# Side-chain replacements in a minibinder for an HhH-GPD protein

The target, an HhH-GPD domain-containing protein: MNWIPPKSPYNLLQEQLYKNPWKVFVCCIFCNLTRRKQAEPYFWLFLRIYPTPQAAAMANVEELADMIQPLGLSSRRAKTLIEMSRDYILKDWSNDATKLYGIGKYGSDAYQIFCTNSWRSATPKDGALVNYHKWCLENY

The starting binder, 81 residues long: SEEEEEEIRRLAEELVELLAKPKVDIRELIRLLRRAGLKLPASQVKSIREFYEKMKKRGIDRETIIDYIADGLKSMFEAQR

The predicted pose of the binder on its target:
């Protein structure tokens, strides 16, 4: 039976994104070293303009960096969004999400927890992911 | 609409035809896109070329390359509204 990540008391963004792993990765890039409250408006703005990895793969890096400038690290984050999206389309990453540019343990754990049937074996270190994962283990 | 999607795909085909030439002239790409209603800065046109080159290097077939570029162009048209 395929895992359907439940809604939790923590109400993580990924709980509504799980059907599209690319959106989970985008979410992780926006929330990396950035509080959710700050990141979330820009995350939704990004998806409205770039709703697919193909659209993001063709993005103007300077325009994207300007759009997300208030979050900081804007040039690096813009490049990461574009290059991750290109890798998502072009690489065979489903067995190792860290093959995607800019996706490390945080993004890989999020993918495992929300997008795969092997969620139980995940070993998250991110506080929000730890809370969600522990809650799921206790309730499912 | 279906008609808009067909027009966008034809634009992507023309773009790929230019991109496949031995020497790619960014100005020619800009002019093609502008005639189709997309006024894009050179940096974005260069981003499209980079994506094409990566797809070609990975051996992605021509029809799939056109489909991927068409999807991105569709988003650009939507963003102009």

The site is mostly helical, with target M58, I89 and L90 offering nonpolar surface and T52, Q54, N60 and R86 offering polar groups. The binder meets it mainly through helices 3 and 4. All structures and binding effects here are computed rather than measured, and could be wrong.

Each variant is made from and compared with the current lead, initially the starting binder.

1. Is R58Y/I69V/G72D something I'd regret ordering? Prediction: probably, as binding gets much worse. In the lead, binder R58 hydrogen-bonds to the target's L90 backbone, while binder I69 rests against target M58 and G72 grazes it. The variant has no reliable pose. Aspartate may crowd the space glycine leaves, but no replacement can be singled out.

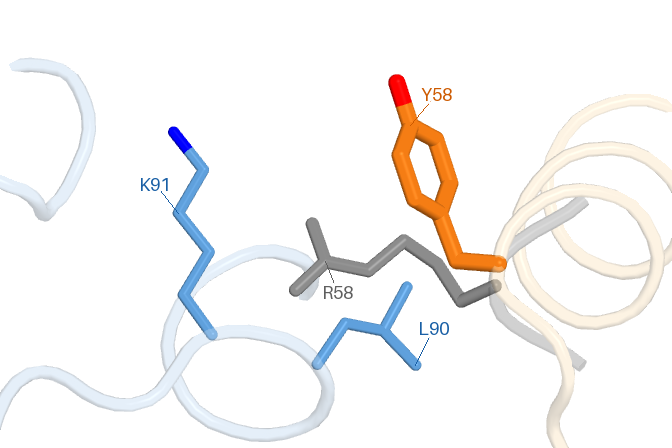
R58Y overlaid on the lead's pose near target L90 and K91, with the old side chain gray, the new one orange and target residues blue. Throughout, dashed lines are the polar contacts of just the one model drawn; a bond that most other predictions lack is treated as absent in the text.

2. Would I48L/Y68K/I69F help or hurt the interaction? Prediction: hurt, badly. Binder I48 and I69 normally flank target M58, and binder Y68 lies against target Q54 and I89. No convincing complex forms, perhaps because reshaping the M58 contacts while swapping a ring for a charge disturbs too much packing.

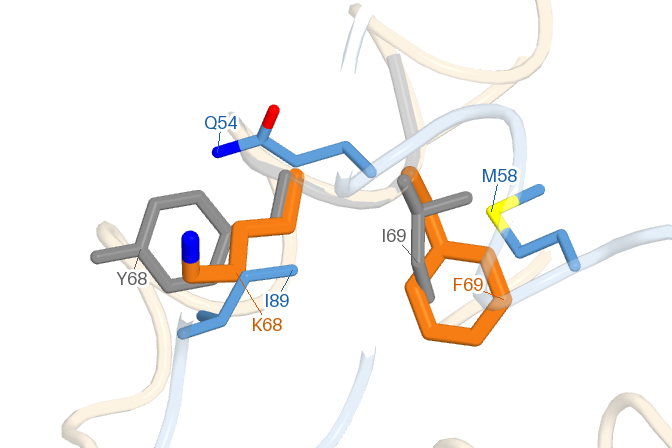
Y68K and I69F overlaid on the lead's pose near target Q54, M58 and I89.

3. If K54L goes in, is the complex more or less stable? Prediction: more stable. The binder's lysine forms a salt bridge with target E83 and leans on target R86. Leucine gives up the bridge but keeps the R86 contact. It plausibly suits arginine's hydrocarbon stem without bringing another positive charge alongside. This becomes the current lead.

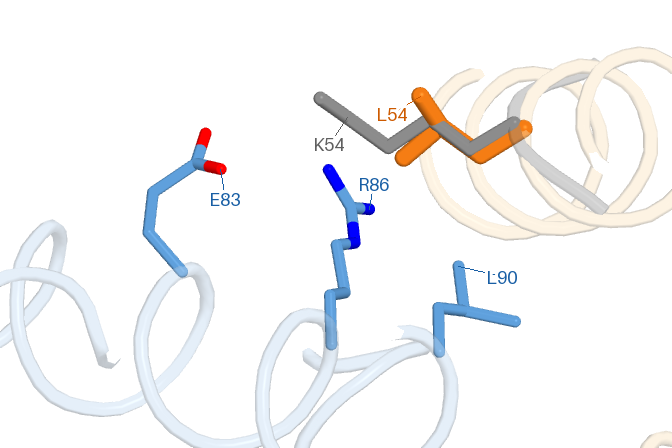
K54L beside target E83, R86 and L90.

4. Should I worry that E50D/S75Q/M76L might wreck binding? Prediction: yes, it worsens sharply. The binder's shorter D50 loses the salt bridge to target R86, and its L76 and I69 largely lose hold of target M58. Binder Q75 gains packing against target P51 and A55, but this and other new contacts apparently cannot compensate.

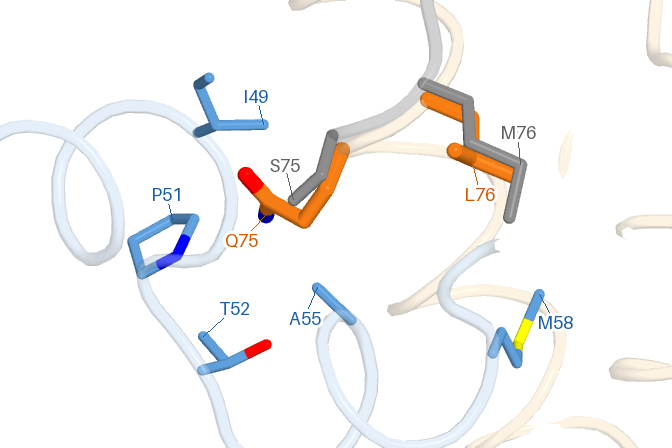
S75Q and M76L near target I49, P51, A55 and M58.

5. Would I regret ordering F51L/L54F/D71N? Prediction: likely so, with a large loss of binding. In the lead, binder F51 spans target A57, M58, R86 and I89, binder L54 touches R86, and binder D71 hydrogen-bonds to target T52. The variant's placement is uncertain. Losing the central ring is a plausible cause, though untested alone.

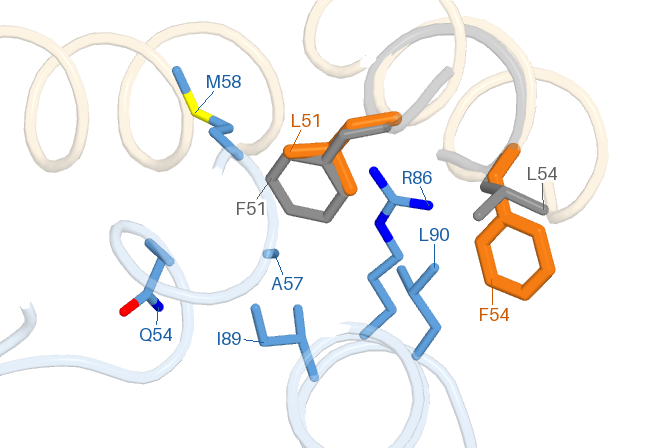
F51L and L54F overlaid on the lead's pose near target A57, M58, R86 and I89.

6. Does Q44H/M55R/I69E help or hurt? Prediction: it hurts a great deal. Binder Q44, M55 and I69 ordinarily meet target N60, L90 and M58, respectively. No dependable pose emerges, possibly because two nonpolar contacts become charged, and charges are costly to bury.

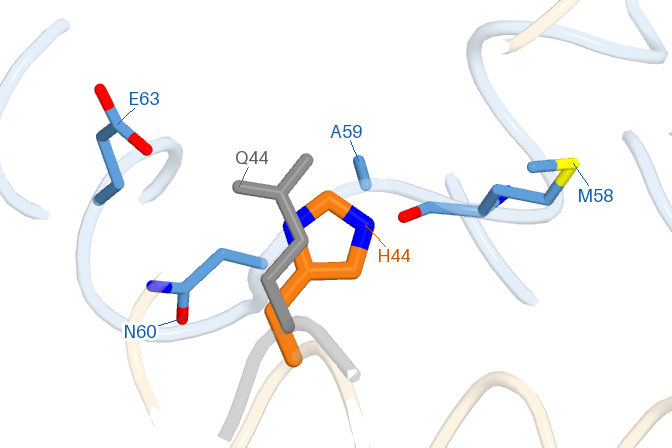
Q44H overlaid on the lead's pose near target M58, A59, N60 and E63.

7. With M76F, is the complex more or less stable? Prediction: about equally stable. The binder's phenylalanine keeps methionine's contact with target M58 and also reaches target Y50 and A55. There seems to be room for a ring, but the added contact brings no clear benefit, so the lead stands.

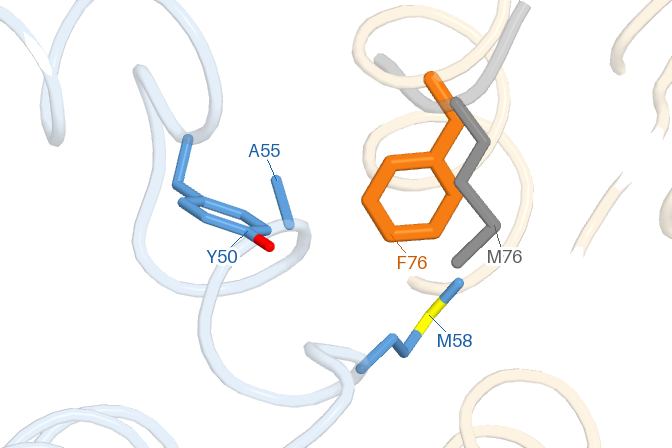
M76F beside target Y50, A55 and M58.

8. Could D25T wreck binding? Prediction: no, it seems to leave binding alone. This binder loop position makes no lasting target contact as either aspartate or threonine, which probably explains the indifference. The replacement is not kept.

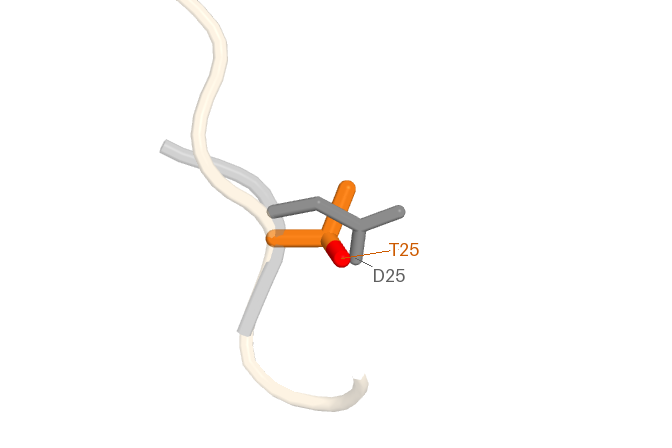
D25T, with no target residue close enough to draw.

9. Is I48L/F51Y/R58H an order I'd regret? Prediction: probably, since binding falls steeply. The replacements affect the binder's contacts around target M58 and L90, and no trustworthy pose remains. Tyrosine's hydroxyl may fit poorly where binder F51 sits, or leucine's different branching may disturb the fit against M58.

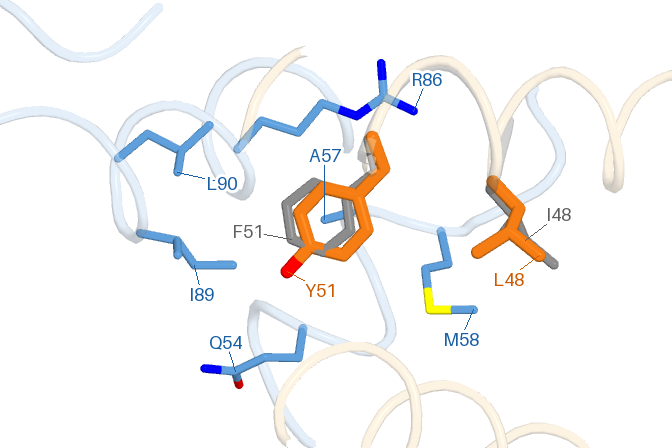
F51Y and I48L near target A57, M58, R86 and I89.

10. Would S43G/R58H/I60N help or hurt? Prediction: neither, really. The binder loses hydrogen bonds to target N60 and the L90 backbone. Its H58 still touches target L90, while its new N60 only brushes it. These contacts appear dispensable, which shifts suspicion in variant 9 toward I48L and F51Y. The lead is unchanged.

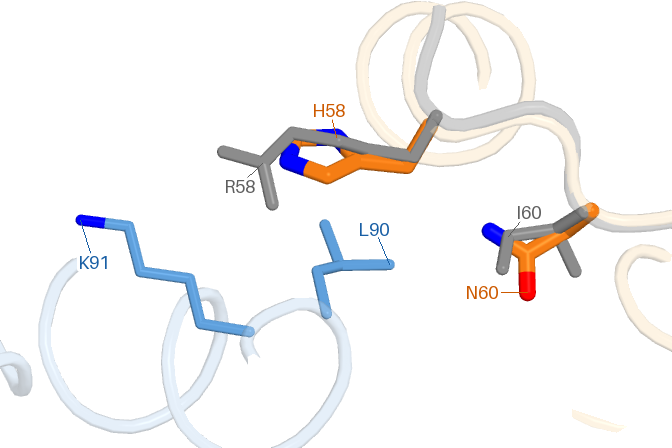
R58H and I60N near target L90 and K91.

11. Does E50F/F51W/Y68F make the complex more or less stable? Prediction: far less stable. The variant cannot be placed with confidence. It removes the binder's charged partner for target R86, enlarges the central ring beside target M58, and strips a hydroxyl near target Q54. Lost charge pairing and crowding are both possible causes.

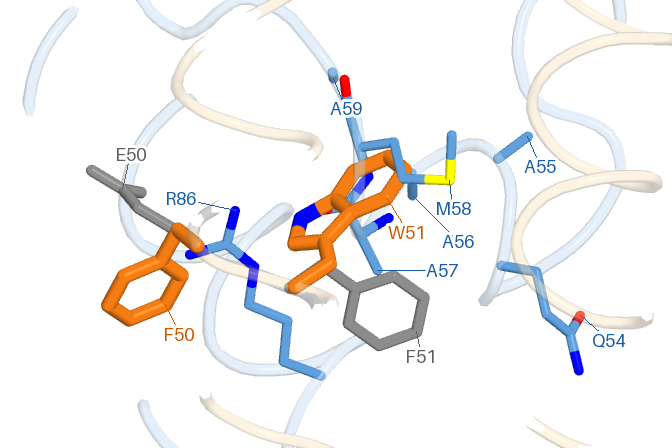
F51W and E50F overlaid on the lead's pose near target A57, M58 and R86.

12. Should I be nervous about L54F/I69K/G72A? Prediction: yes, binding is much weaker. The binder gains bulk beside target R86, a charge beside target M58, and a methyl group where glycine lies close to the target. With no credible pose to inspect, any of these could be responsible.

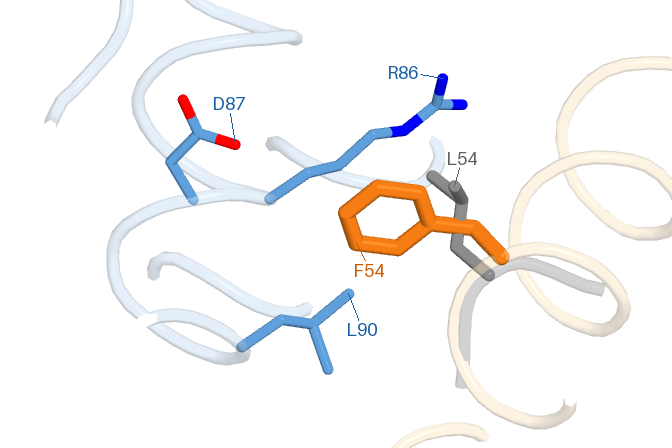
L54F overlaid on the lead's pose near target R86, D87 and L90.

13. Would I regret ordering I48F? Prediction: very likely, as binding drops substantially. The binder's new ring still touches target M58, but neighboring binder S47 loses its hydrogen bond to the M58 backbone. Since this is a lone replacement, it suggests that extra bulk here pushes a close-fitting patch out of alignment.

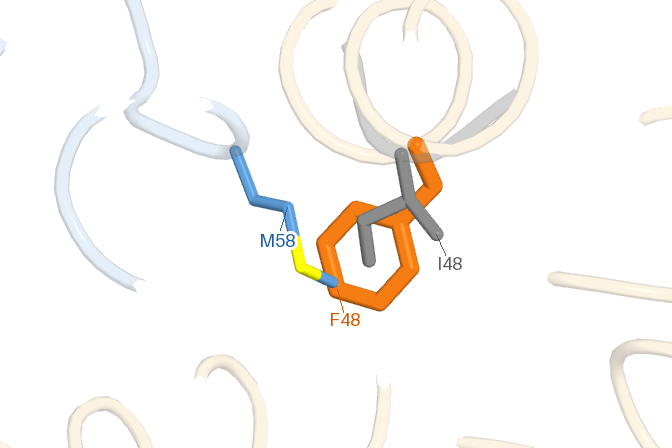
I48F beside target M58.

14. Will I69V/S75A/A79Q help or hurt? Prediction: help. Binder V69 draws back from target M58, but A75 settles against target P51, which serine only skimmed, and Q79 reaches target I49, which alanine did not. Extending helix 4's footprint may explain the gain, though the credit cannot be divided. All three enter the current lead, so I69V, also in variant 1, is tolerable in this company.

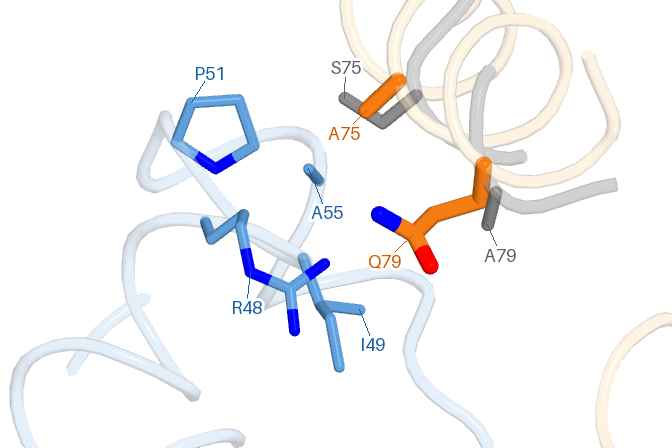
S75A and A79Q near target R48, I49, P51 and A55.

15. With D25T/Y68H/D71T, is the complex more or less stable? Prediction: more stable. Binder H68 keeps tyrosine's packing against target Q54 and I89 and adds a hydrogen bond to Q54. Binder T71 loses aspartate's hydrogen bond to target T52 but still lies against T52 and Q54. D25T made no difference alone, so the helix 4 pair is the likelier source. All three carry forward.

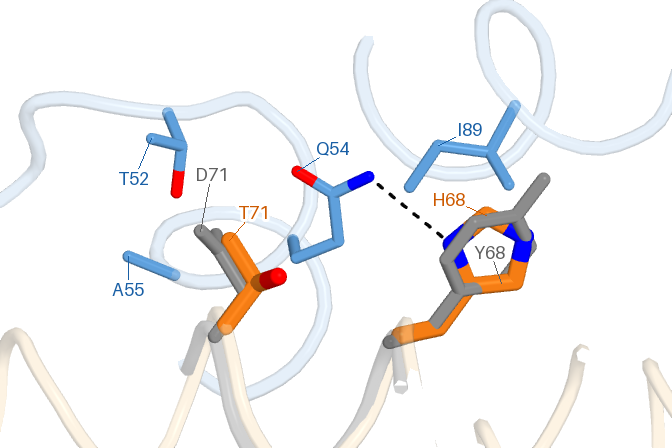
Y68H and D71T near target T52, Q54, A55 and I89.

16. Might R58K wreck binding? Prediction: no, little changes. The binder's arginine hydrogen-bonds to the target's L90 backbone but sits near the like charge of target K91. Lysine makes only glancing contact with either, so losing the bond may be offset by less repulsion. The lead keeps arginine.

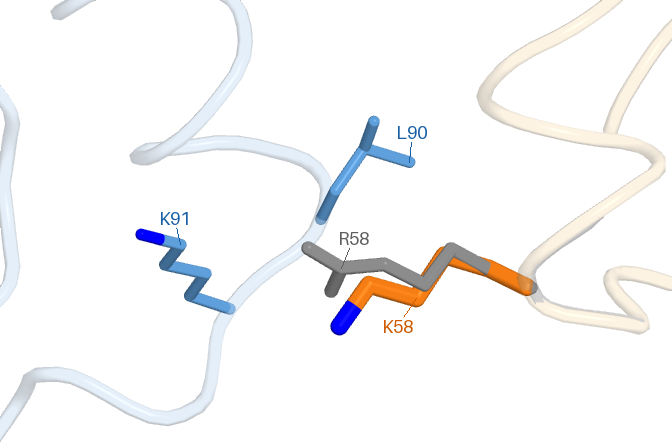
R58K near target L90 and K91.

17. Is Q44F/F51V/M76A something I'd regret ordering? Prediction: probably, because binding is far worse. Binder V51 no longer reaches target I89 and L90, A76 loses target M58, and binder S47 loses hydrogen bonds to target M58, A59 and R86. Binder F44 trades target N60 for M58 and A59, apparently too little to make up for a hollowed-out interface.

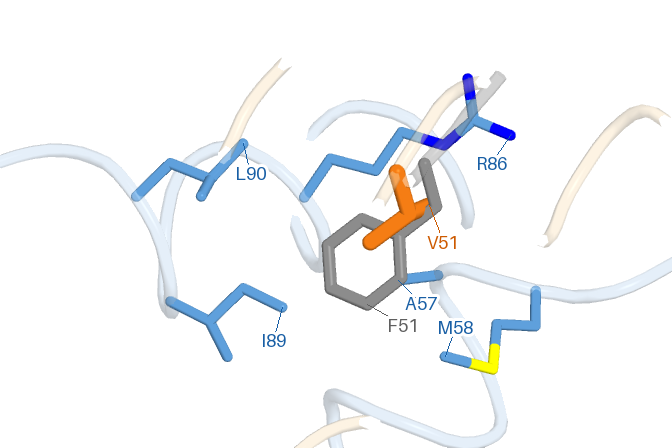
F51V near target A57, M58, R86, I89 and L90.

18. Would M76F help or hurt the current lead? Prediction: neither, really. As in variant 7, the binder's ring adds target Y50 and A55 to its M58 contact. Binder L54 picks up target R86, while binder L73 loses M58. The exchanges seem to balance, and methionine stays.

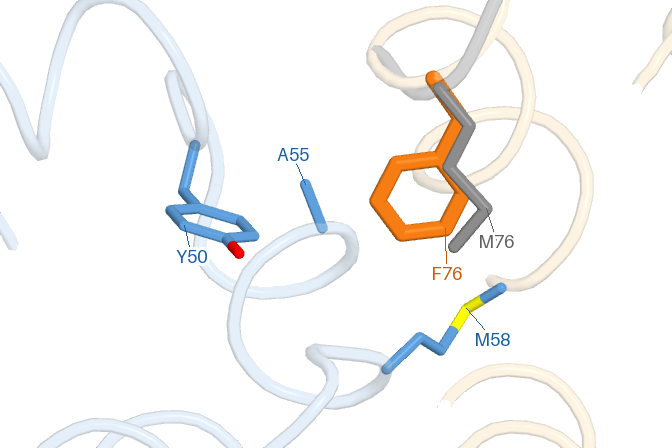
M76F in the current lead, beside target Y50, A55 and M58.

The best design overall is variant 15, which carries D25T/K54L/Y68H/I69V/D71T/S75A/A79Q. It has a confidently modelled interface and is predicted to bind far better than the starting binder.

Its sequence: SEEEEEEIRRLAEELVELLAKPKVTIRELIRLLRRAGLKLPASQVKSIREFYELMKKRGIDRETIIDHVATGLKAMFEQQR

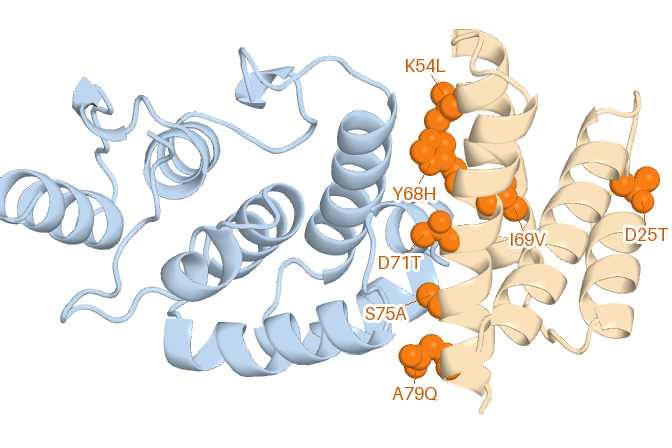
The final complex, with the target pale blue, the binder pale orange and side chains that differ from the start shown as orange spheres.

For this target, the predictions favor a snug nonpolar fit around M58, supplied by binder I48, F51, L73 and methionine or phenylalanine at 76. Binder F51 also bridges to target I89 and L90. Beside this core, binder S47 hydrogen-bonds to the target's backbone and R86, and binder E50 supplies a negative partner for R86. Leucine is preferred to lysine at binder 54.

Along the binder's helix 4, the favored combination is a hydrogen-bonding histidine at 68 for target Q54, valine at 69, threonine at 71, alanine at 75 against target P51, and glutamine at 79 reaching target I49 and the R48 backbone. Binder positions 25, 43, 58 and 60 look more forgiving.

The clearest thing to avoid is a bulky ring at binder 48. The predictions also lean against replacing binder E50, F51 or G72, putting phenylalanine at 54, or placing a charge at 69, although those changes were only tried alongside others.